# Editing a nanobody against an H-type lectin domain

The starting design is a 124-residue nanobody that lays its CDR3 loop along a strand of its target, an H-type lectin domain-containing protein from Eubacteriales.

Target sequence: MYYYPYDAYVAQPQQPPLGFPWFPQPENRIIETGTTLKNRTGRLSIQFRKNFTRPPVVVISPYWRGQGSQVGYVETIESVSRNGFTVVSNNAADNYYINWIAIQEN

Starting design: QVQLQESGGGLVQAGGSLRLSCATSTHTLRTYFMAWFRQAPGKEREFVAVLRSSDGDADYANSVKNRFTISRDNAKNTVYLQMNSLKPEDTAVYYCAAMTTIYDDVDPEDVDNWGQGTQVTVSS

Here is the predicted structure of the unmutated complex.
């Protein structure tokens, strides 16, 4: 029943019920990131601090903070477990880091 | 905060055995690589043993291989070093160490947290 200018009042959107398909679901992924020095040939093993329940997906990218050549090394992920991962390469350059992201989706 | 406390050191005759213990703070064994180092008088700290995984994958310095065994007990938050067939050359202060990263060569400079140390003396 509209008999005030209040009928022109646009109700502020109410929050819809949780779980309705057009609302975002609560965040449930587990993410850990890091930047780790790798200035020696061979393996580098990194332990996660977060509690992954299964081996996460790990993506790495070299991050070189040095001077001189732009030649990158190929870093290979040797293994991933829920507790950590290992990369391997012949890189021995100074100031060479591995940027990495570990993600577990639910 | 990581807390590491060694115990079990002492005086033992050559050929004898000792077991060192490292009590760790809660959750340390899950989130850190654990190792033992030692320092003899007048020498730098040197690597002894490391646990590379929770499944018991371990590496040892050549000088202690087949005589020393590193292990862990997750329920007690404790890391052990079983030392058998001890030699006078094994005389040192033994340190428990925790690291978030390790390389093929385990170096004192890579250690994030040290214990206080426990003296092991092996007599002739």
């Amino acid at each position: 029943m509209y008999y005030y200018p209040y009928d022109a009042y646009v109700a502020q959107p109410q929050q819809p019920p949780l779980g309705f398909p057009w609302f975002p679901q609560p965040e449930n992924r587990i993410i850990e990131t890091g930047t780790t020095l790798k200035n020696r040939t061979g393996r580098l093993s990194i332990q996660f601090r977060k509690n992954f329940t299964r081996p996460p997906v790990v993506v790495i990218s070299p991050y070189w903070r040095g001077q001189g050549s732009q030649v990158g090394y190929v870093e290979t992920i040797e293994s991933v477990s829920r507790n950590g991962f290992t990369v391997v390469s012949n890189n021995a350059a100074d100031n060479y880091y591995i940027n990495w992201i570990a993600i577990q989706e639910n | 905060q990581v807390q590491l406390q060694e115990s079990g050191g002492g005086l033992v005759q050559a050929g004898g055995s000792l077991r060192l213990s490292c009590a760790t703070s809660t959750h340390t064994l899950r989130t850190y690589f654990m190792a033992w180092f030692r320092q003899a008088p007048g020498k730098e700290r040197e690597f002894v043993a490391v646990l590379r995984s929770s499944d018991g994958d371990a590496d040892y310095a050549n000088s202690v291989k087949n005589r020393f065994t590193i292990s862990r007990d997750n329920a007690k938050n404790t890391v052990y070093l079983q030392m058998n067939s001890l030699k006078p050359e094994d005389t040192a202060v033994y340190y428990c160490a925790a690291m978030t990263t390790i390389y093929d060569d385990v170096d004192p400079e890579d250690v994030d947290n040290w214990g206080q140390g426990t003296q092991v003396t092996v007599s002739s």

Numbering is sequential along each chain and follows no antibody scheme. The binder's Thr100, Ile102 and Asp104 pair backbone to backbone with the target's Gln47, Ser45 and Arg43. Binder Asp104 and Asp110 form salt bridges with target Arg43 and Arg40, respectively. CDR1 lies along the target from Ser45 to Asn51, and CDR2 reaches its Asn83.

All structures and binding changes here come from a model's assessment of each variant, not from measurement. Each design is made from, and compared with, the best so far, called the template.

## 1. I102V

If I102V were the only difference from the template, would binding remain the same?

Yes, it is predicted to stay about the same. Binder Ile102 hydrogen-bonds to target Ser45 backbone to backbone, and valine keeps that bond. Both side chains are beta-branched and suit a strand, which may explain the tolerance.

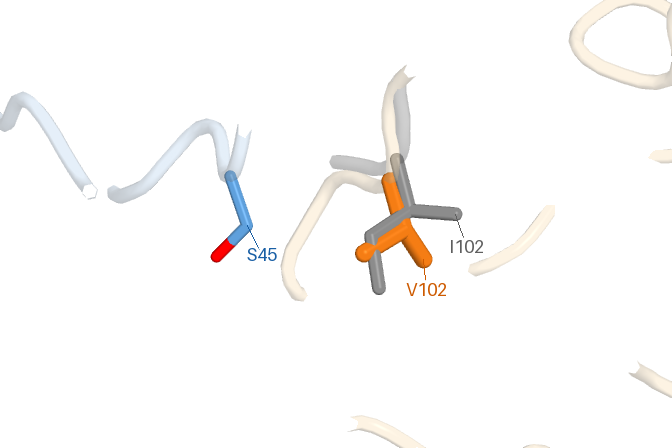
I102V beside target Ser45, with the old side chain in gray, the new one in orange and the target in blue. Only one of the repeated predictions is pictured each time, with dashes for its possible hydrogen bonds; the text goes by what most predictions agree on, which may be fewer bonds.

## 2. F33Y+R52F

Is F33Y+R52F worth making in the binder?

Probably not; binding is predicted to fall. In CDR1, Tyr33 covers target Ser45, Ile46 and Gln47 as phenylalanine did, while CDR2 position 52 has no lasting contact before or after. Binder Thr101 gains contact with target Leu44, but binder Arg30 loses its hydrogen bond to the target's Arg49 backbone and its packing against Asn51. The cost may be indirect, and neither edit can be singled out.

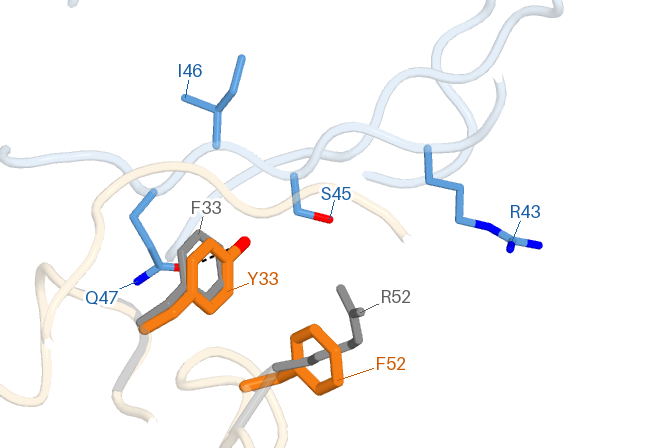
F33Y+R52F with target Arg43, Ser45, Ile46 and Gln47.

## 3. Y103L+D104R

True or false: would Y103L+D104R outperform the template?

False, it is predicted to underperform by a wide margin. In the template's CDR3, Tyr103 bonds to the target's Leu37 backbone and rests against Lys38, Arg40 and Leu44, while Asp104 pairs with target Arg43. The variant cannot be placed reliably, so its contacts are unknown. Losing the ring and setting a positive charge beside Arg43 could both contribute.

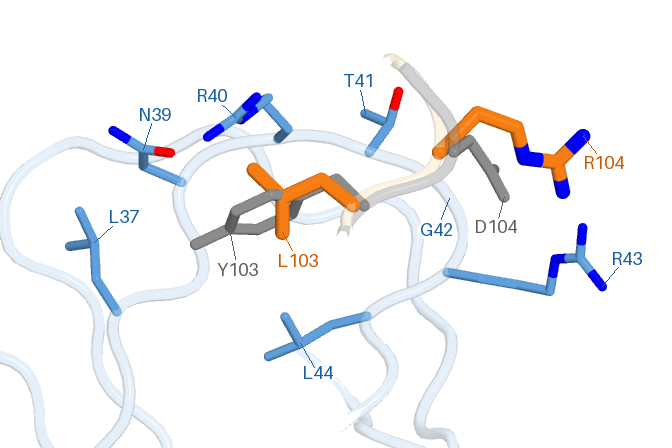
Y103L+D104R laid onto the template's pose, near target Leu37, Arg40, Arg43 and Leu44.

## 4. T101Q+Y103W

Does T101Q+Y103W make the binder less effective?

No, it is modelled as about equally effective. The longer Gln101 keeps threonine's contact with target Ile46 and also reaches Leu44. Binder Trp103 retains tyrosine's packing and adds target Arg43, but loses the hydrogen bond to Leu37. These changes may offset each other. The starting design remains the template.

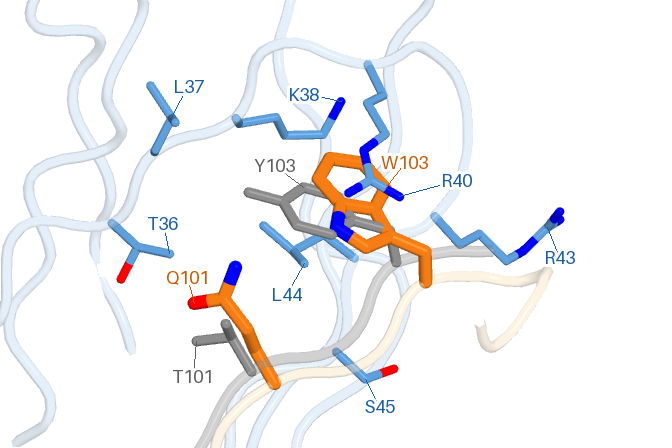
T101Q+Y103W with target Leu37, Lys38, Arg40, Arg43 and Leu44.

## 5. D107R

Is D107R likely to strengthen binding?

Yes, a gain is predicted. In CDR3, Asp107 only grazes target Arg40, whereas Arg107 lies against it. Arginines can stack their flat ends despite their like charges, so the added packing may outweigh both the repulsion and the loss of binder Tyr103's bond to target Leu37. D107R joins the template.

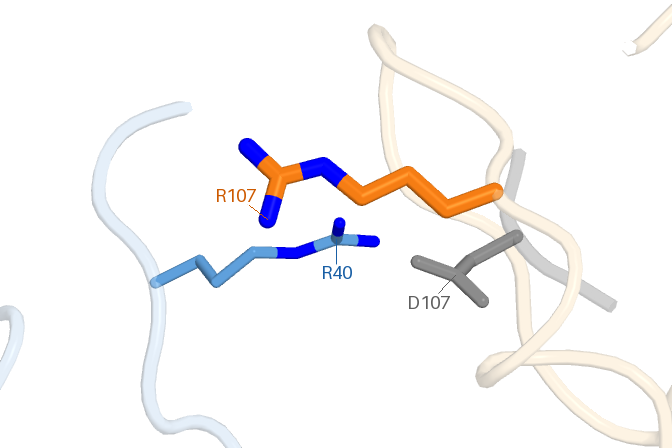
D107R beside target Arg40.

## 6. S54G+E109S

If the template changed only by S54G+E109S, would binding stay the same?

Yes, little change is expected. In this template, CDR2's Ser54 just brushes target Asn83, and glycine makes no consistent contact. Position 109 in CDR3 has no steady hold on the target as either glutamate or serine, so there seems little to lose. Neither edit is kept.

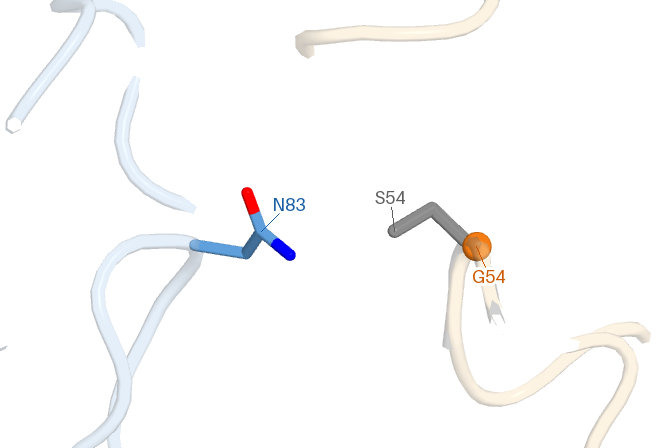
S54G beside target Asn83.

## 7. S54G

What about S54G by itself: is it worth it?

Not for binding; no real change is predicted. Binder Gly54 skims target Asn83 much as serine does, and binder Tyr103 regains its bond to the target's Leu37 backbone. The serine hydroxyl appears dispensable, and the template stays as it is.

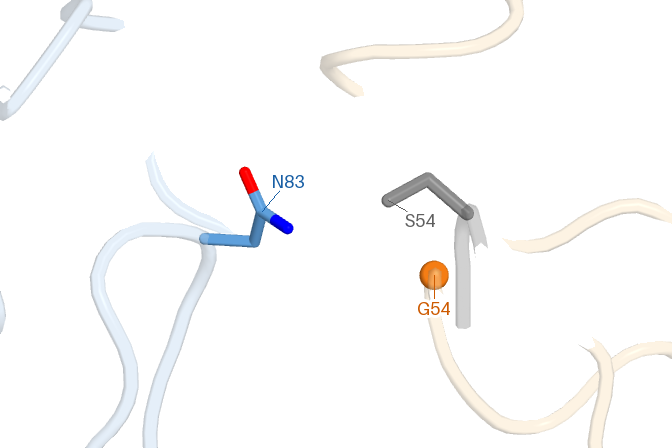
The single edit S54G with target Asn83.

## 8. Y103L

True or false: would the Y103L design bind better than the template?

False, it is predicted to bind less well. Binder Tyr103 lies against target Lys38, Arg40 and Leu44 and here bonds to the Asn39 backbone. Leucine keeps only Arg40 and Leu44. Elsewhere, binder Ile102 and Asp104 gain contacts with the target strand, while binder Arg52 nears the like-charged target Arg43. Tyrosine's reach and hydroxyl probably suit this partly polar site better than a short, purely hydrophobic side chain.

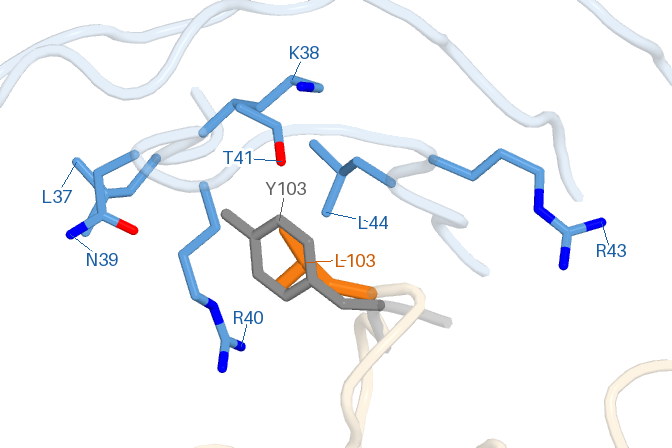
Y103L with target Lys38, Asn39, Arg40 and Leu44.

## 9. Y32E+D104F

Does Y32E+D104F render the binder less effective?

Yes, far less effective in the prediction. In the template, CDR1's Tyr32 has only a glancing contact with target Gln47, while Asp104 holds target Arg43 through a salt bridge. No dependable binding position emerges for the variant. Phenylalanine cannot supply that charge pairing, a plausible cause, though the glutamate's effect cannot be separated from it.

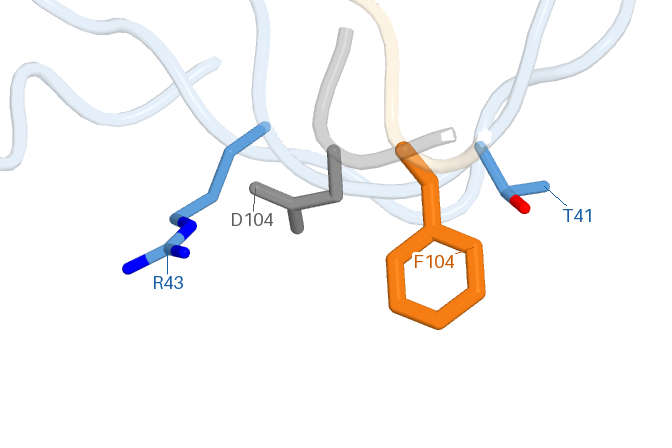
D104F laid onto the template's pose, beside target Thr41 and Arg43.

## 10. T31G+T101R

Is T31G+T101R likely to tighten binding?

Yes, the model expects it to. Where binder Thr101 touches target Ile46, Arg101 stretches across Thr36, Leu37 and Leu44 and hydrogen-bonds to the Leu37 backbone. In CDR1, Gly31 gives up threonine's packing against target Arg49, and binder Arg30 takes it over while losing bonds to target Gln47 and Arg49. Binder Tyr103 trades contact with target Lys38 for a bond to the Arg40 backbone.

Arginine's long stem and polar tip seem well matched to their patch, but either edit could contribute. Both join D107R in the template.

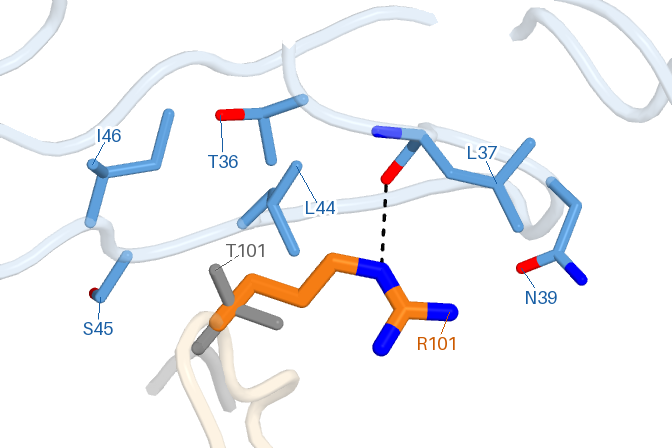
T101R with target Thr36, Leu37, Leu44 and Ile46.

## 11. R52H+Y103W

With R52H+Y103W as the only difference, would binding hold steady?

No, it is predicted to decrease. Binder position 52 scarcely meets target Gln47 as either residue. Binder Trp103 rests on target Lys38, Arg40 and Leu44 but lacks tyrosine's hydrogen bonds to Asn39 and Arg40, and binder Arg101 loses its packing against target Leu37. The missing bonds may matter, although R52H could share the cost.

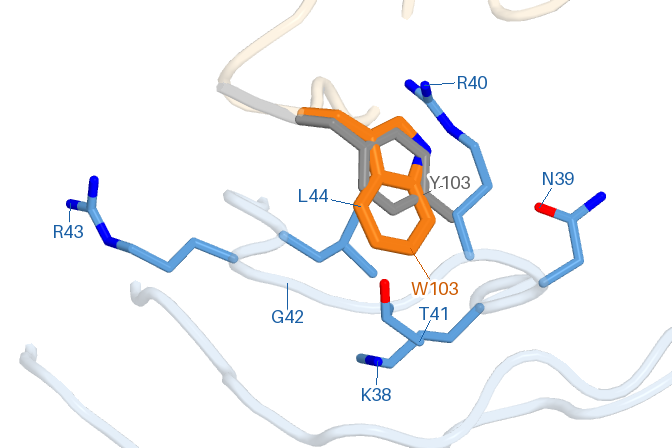
Y103W with target Lys38, Asn39, Arg40 and Leu44.

## 12. D105S

Would D105S be worth making?

Probably not, since weaker binding is predicted. In CDR3, Asp105 uses its backbone to hydrogen-bond with target Arg40, which Ser105 hardly reaches. Serine has the same backbone atoms, so aspartate may help by shaping the loop or by keeping a negative charge near that arginine.

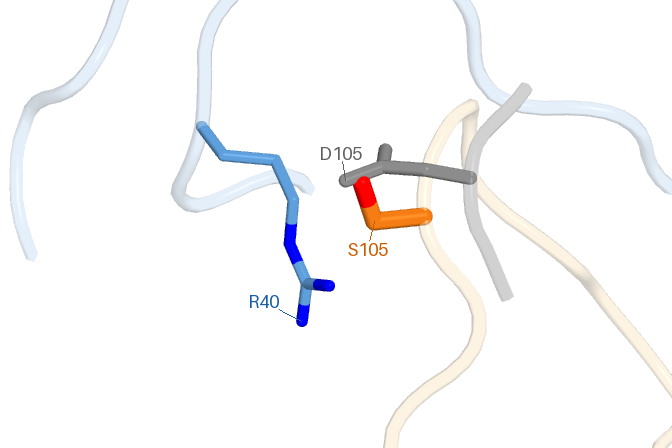
D105S beside target Arg40.

## 13. I102V+D104V

True or false: would I102V+D104V beat the template?

False, its computed binding is far worse. The binder sits differently: Val102 pairs with the backbone of target Thr35 instead of Ser45, and Val104 merely brushes target Thr33, with the salt bridge to Arg43 gone. Because I102V alone is neutral in the starting design, the loss of Asp104 is the likelier cause, though it is not tested alone.

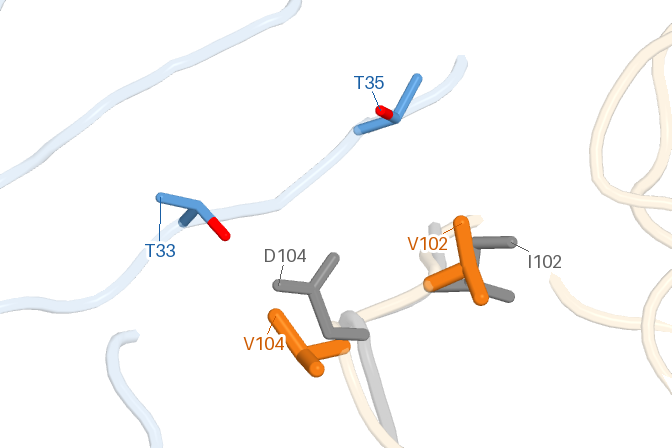
I102V+D104V near target Thr33 and Thr35, with the old binder laid onto the new pose.

## 14. R101Y+D110W

Does R101Y+D110W leave the binder less effective?

Yes, a large drop is predicted. Binder Tyr101 contacts target Thr36, Leu44 and Ile46 but loses arginine's hold on Leu37. In CDR3, Trp110 leans on target Arg40 where aspartate formed a salt bridge. Binder Asp104 also loses its salt bridge to target Arg43, and binder Tyr103 its bonds to the target's Asn39 and Arg40 backbone. New hydrogen bonds from binder Tyr32, Tyr103 and Asp104 apparently cannot make up for these losses.

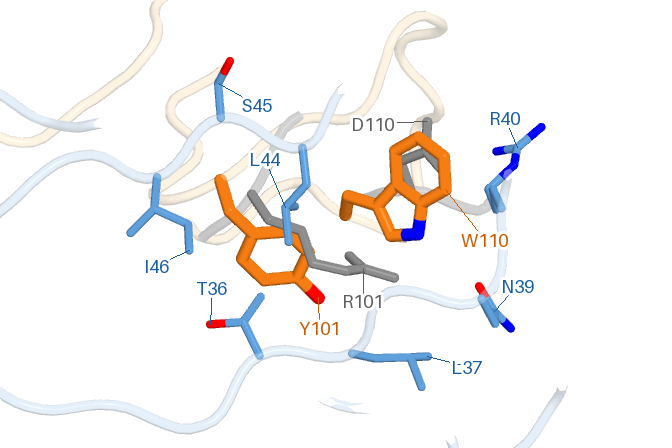
R101Y+D110W with target Thr36, Leu37, Arg40, Leu44 and Ile46.

## 15. G31L+R107S

Is G31L+R107S likely to improve binding?

No, it is expected to weaken it. Binder Leu31 settles against target Arg49, which glycine only skims, and binder Arg30 loses its packing there. Ser107 retains little of arginine's contact with target Arg40. Renewed contacts with target Gln47 and Lys38 do not appear to compensate. The result fits the earlier benefit of Arg107, but leucine may also play a part.

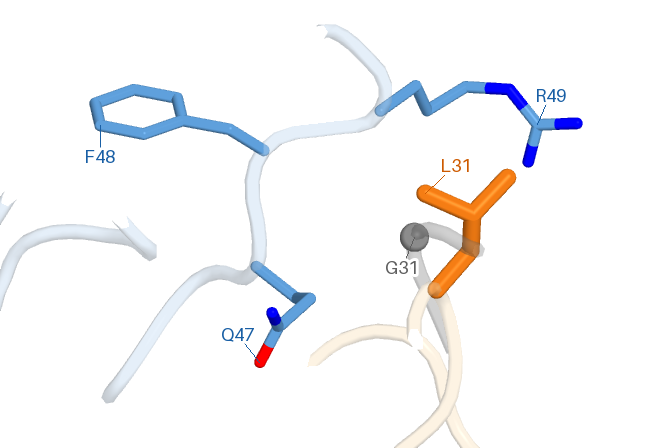
G31L with target Gln47, Phe48 and Arg49.

## 16. D55G

If D55G were the only change, would binding remain the same?

Yes, roughly the same by prediction. CDR2's Asp55 forms a salt bridge with target Arg82 and a hydrogen bond with Asn83, and glycine keeps neither. The contacts do not explain why this costs so little. The edit is not carried forward.

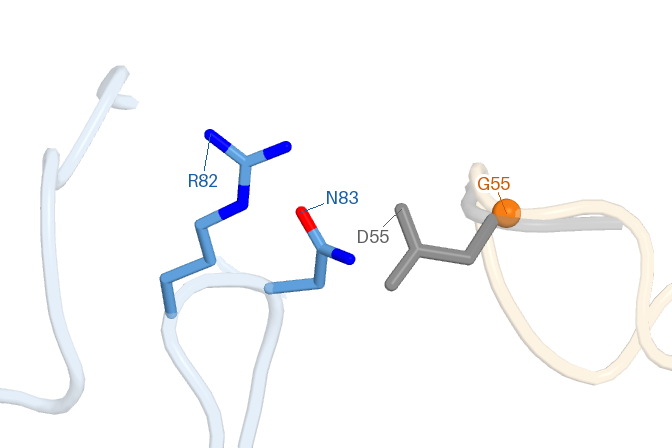
D55G with target Arg82 and Asn83.

## What does this target want from a binder?

The best design overall is design 10, carrying T31G+T101R+D107R. It is predicted to bind far better than the starting design, and its interface is modelled with confidence.

Final design: QVQLQESGGGLVQAGGSLRLSCATSTHTLRGYFMAWFRQAPGKEREFVAVLRSSDGDADYANSVKNRFTISRDNAKNTVYLQMNSLKPEDTAVYYCAAMTRIYDDVRPEDVDNWGQGTQVTVSS

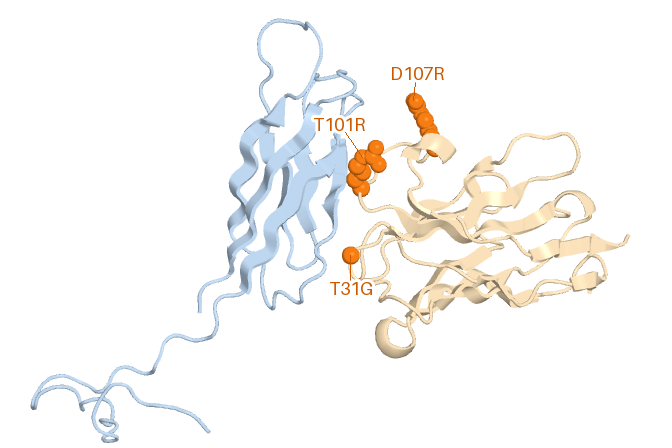
The final complex, with the target in pale blue, the binder in pale orange and the side chains changed by T31G+T101R+D107R as orange spheres.

The predictions favor a CDR3 that pairs with the target strand at Ser45 and surrounds target Arg40 and Arg43. Either isoleucine or valine serves at binder position 102. Tyrosine is preferred at 103, where it combines packing with hydrogen bonds. Aspartates at 104 and 110 supply salt bridges, and another is favored at 105. Charge matching is not the whole story, however, since arginine does better than aspartate at binder position 107, right beside target Arg40.

Binder Arg101, reaching target Thr36, Leu37 and Leu44, is favored together with Gly31. Binder Arg30 and Phe33 provide the main CDR1 contacts, while the side chains of CDR2's Ser54 and Asp55 each appear expendable.

The predictions argue against leucine at binder position 103, serine at 105, and the combination of aromatic residues at 101 and 110. Above all, they favor keeping Asp104: every design that replaces it, always alongside another edit, is predicted to bind far worse.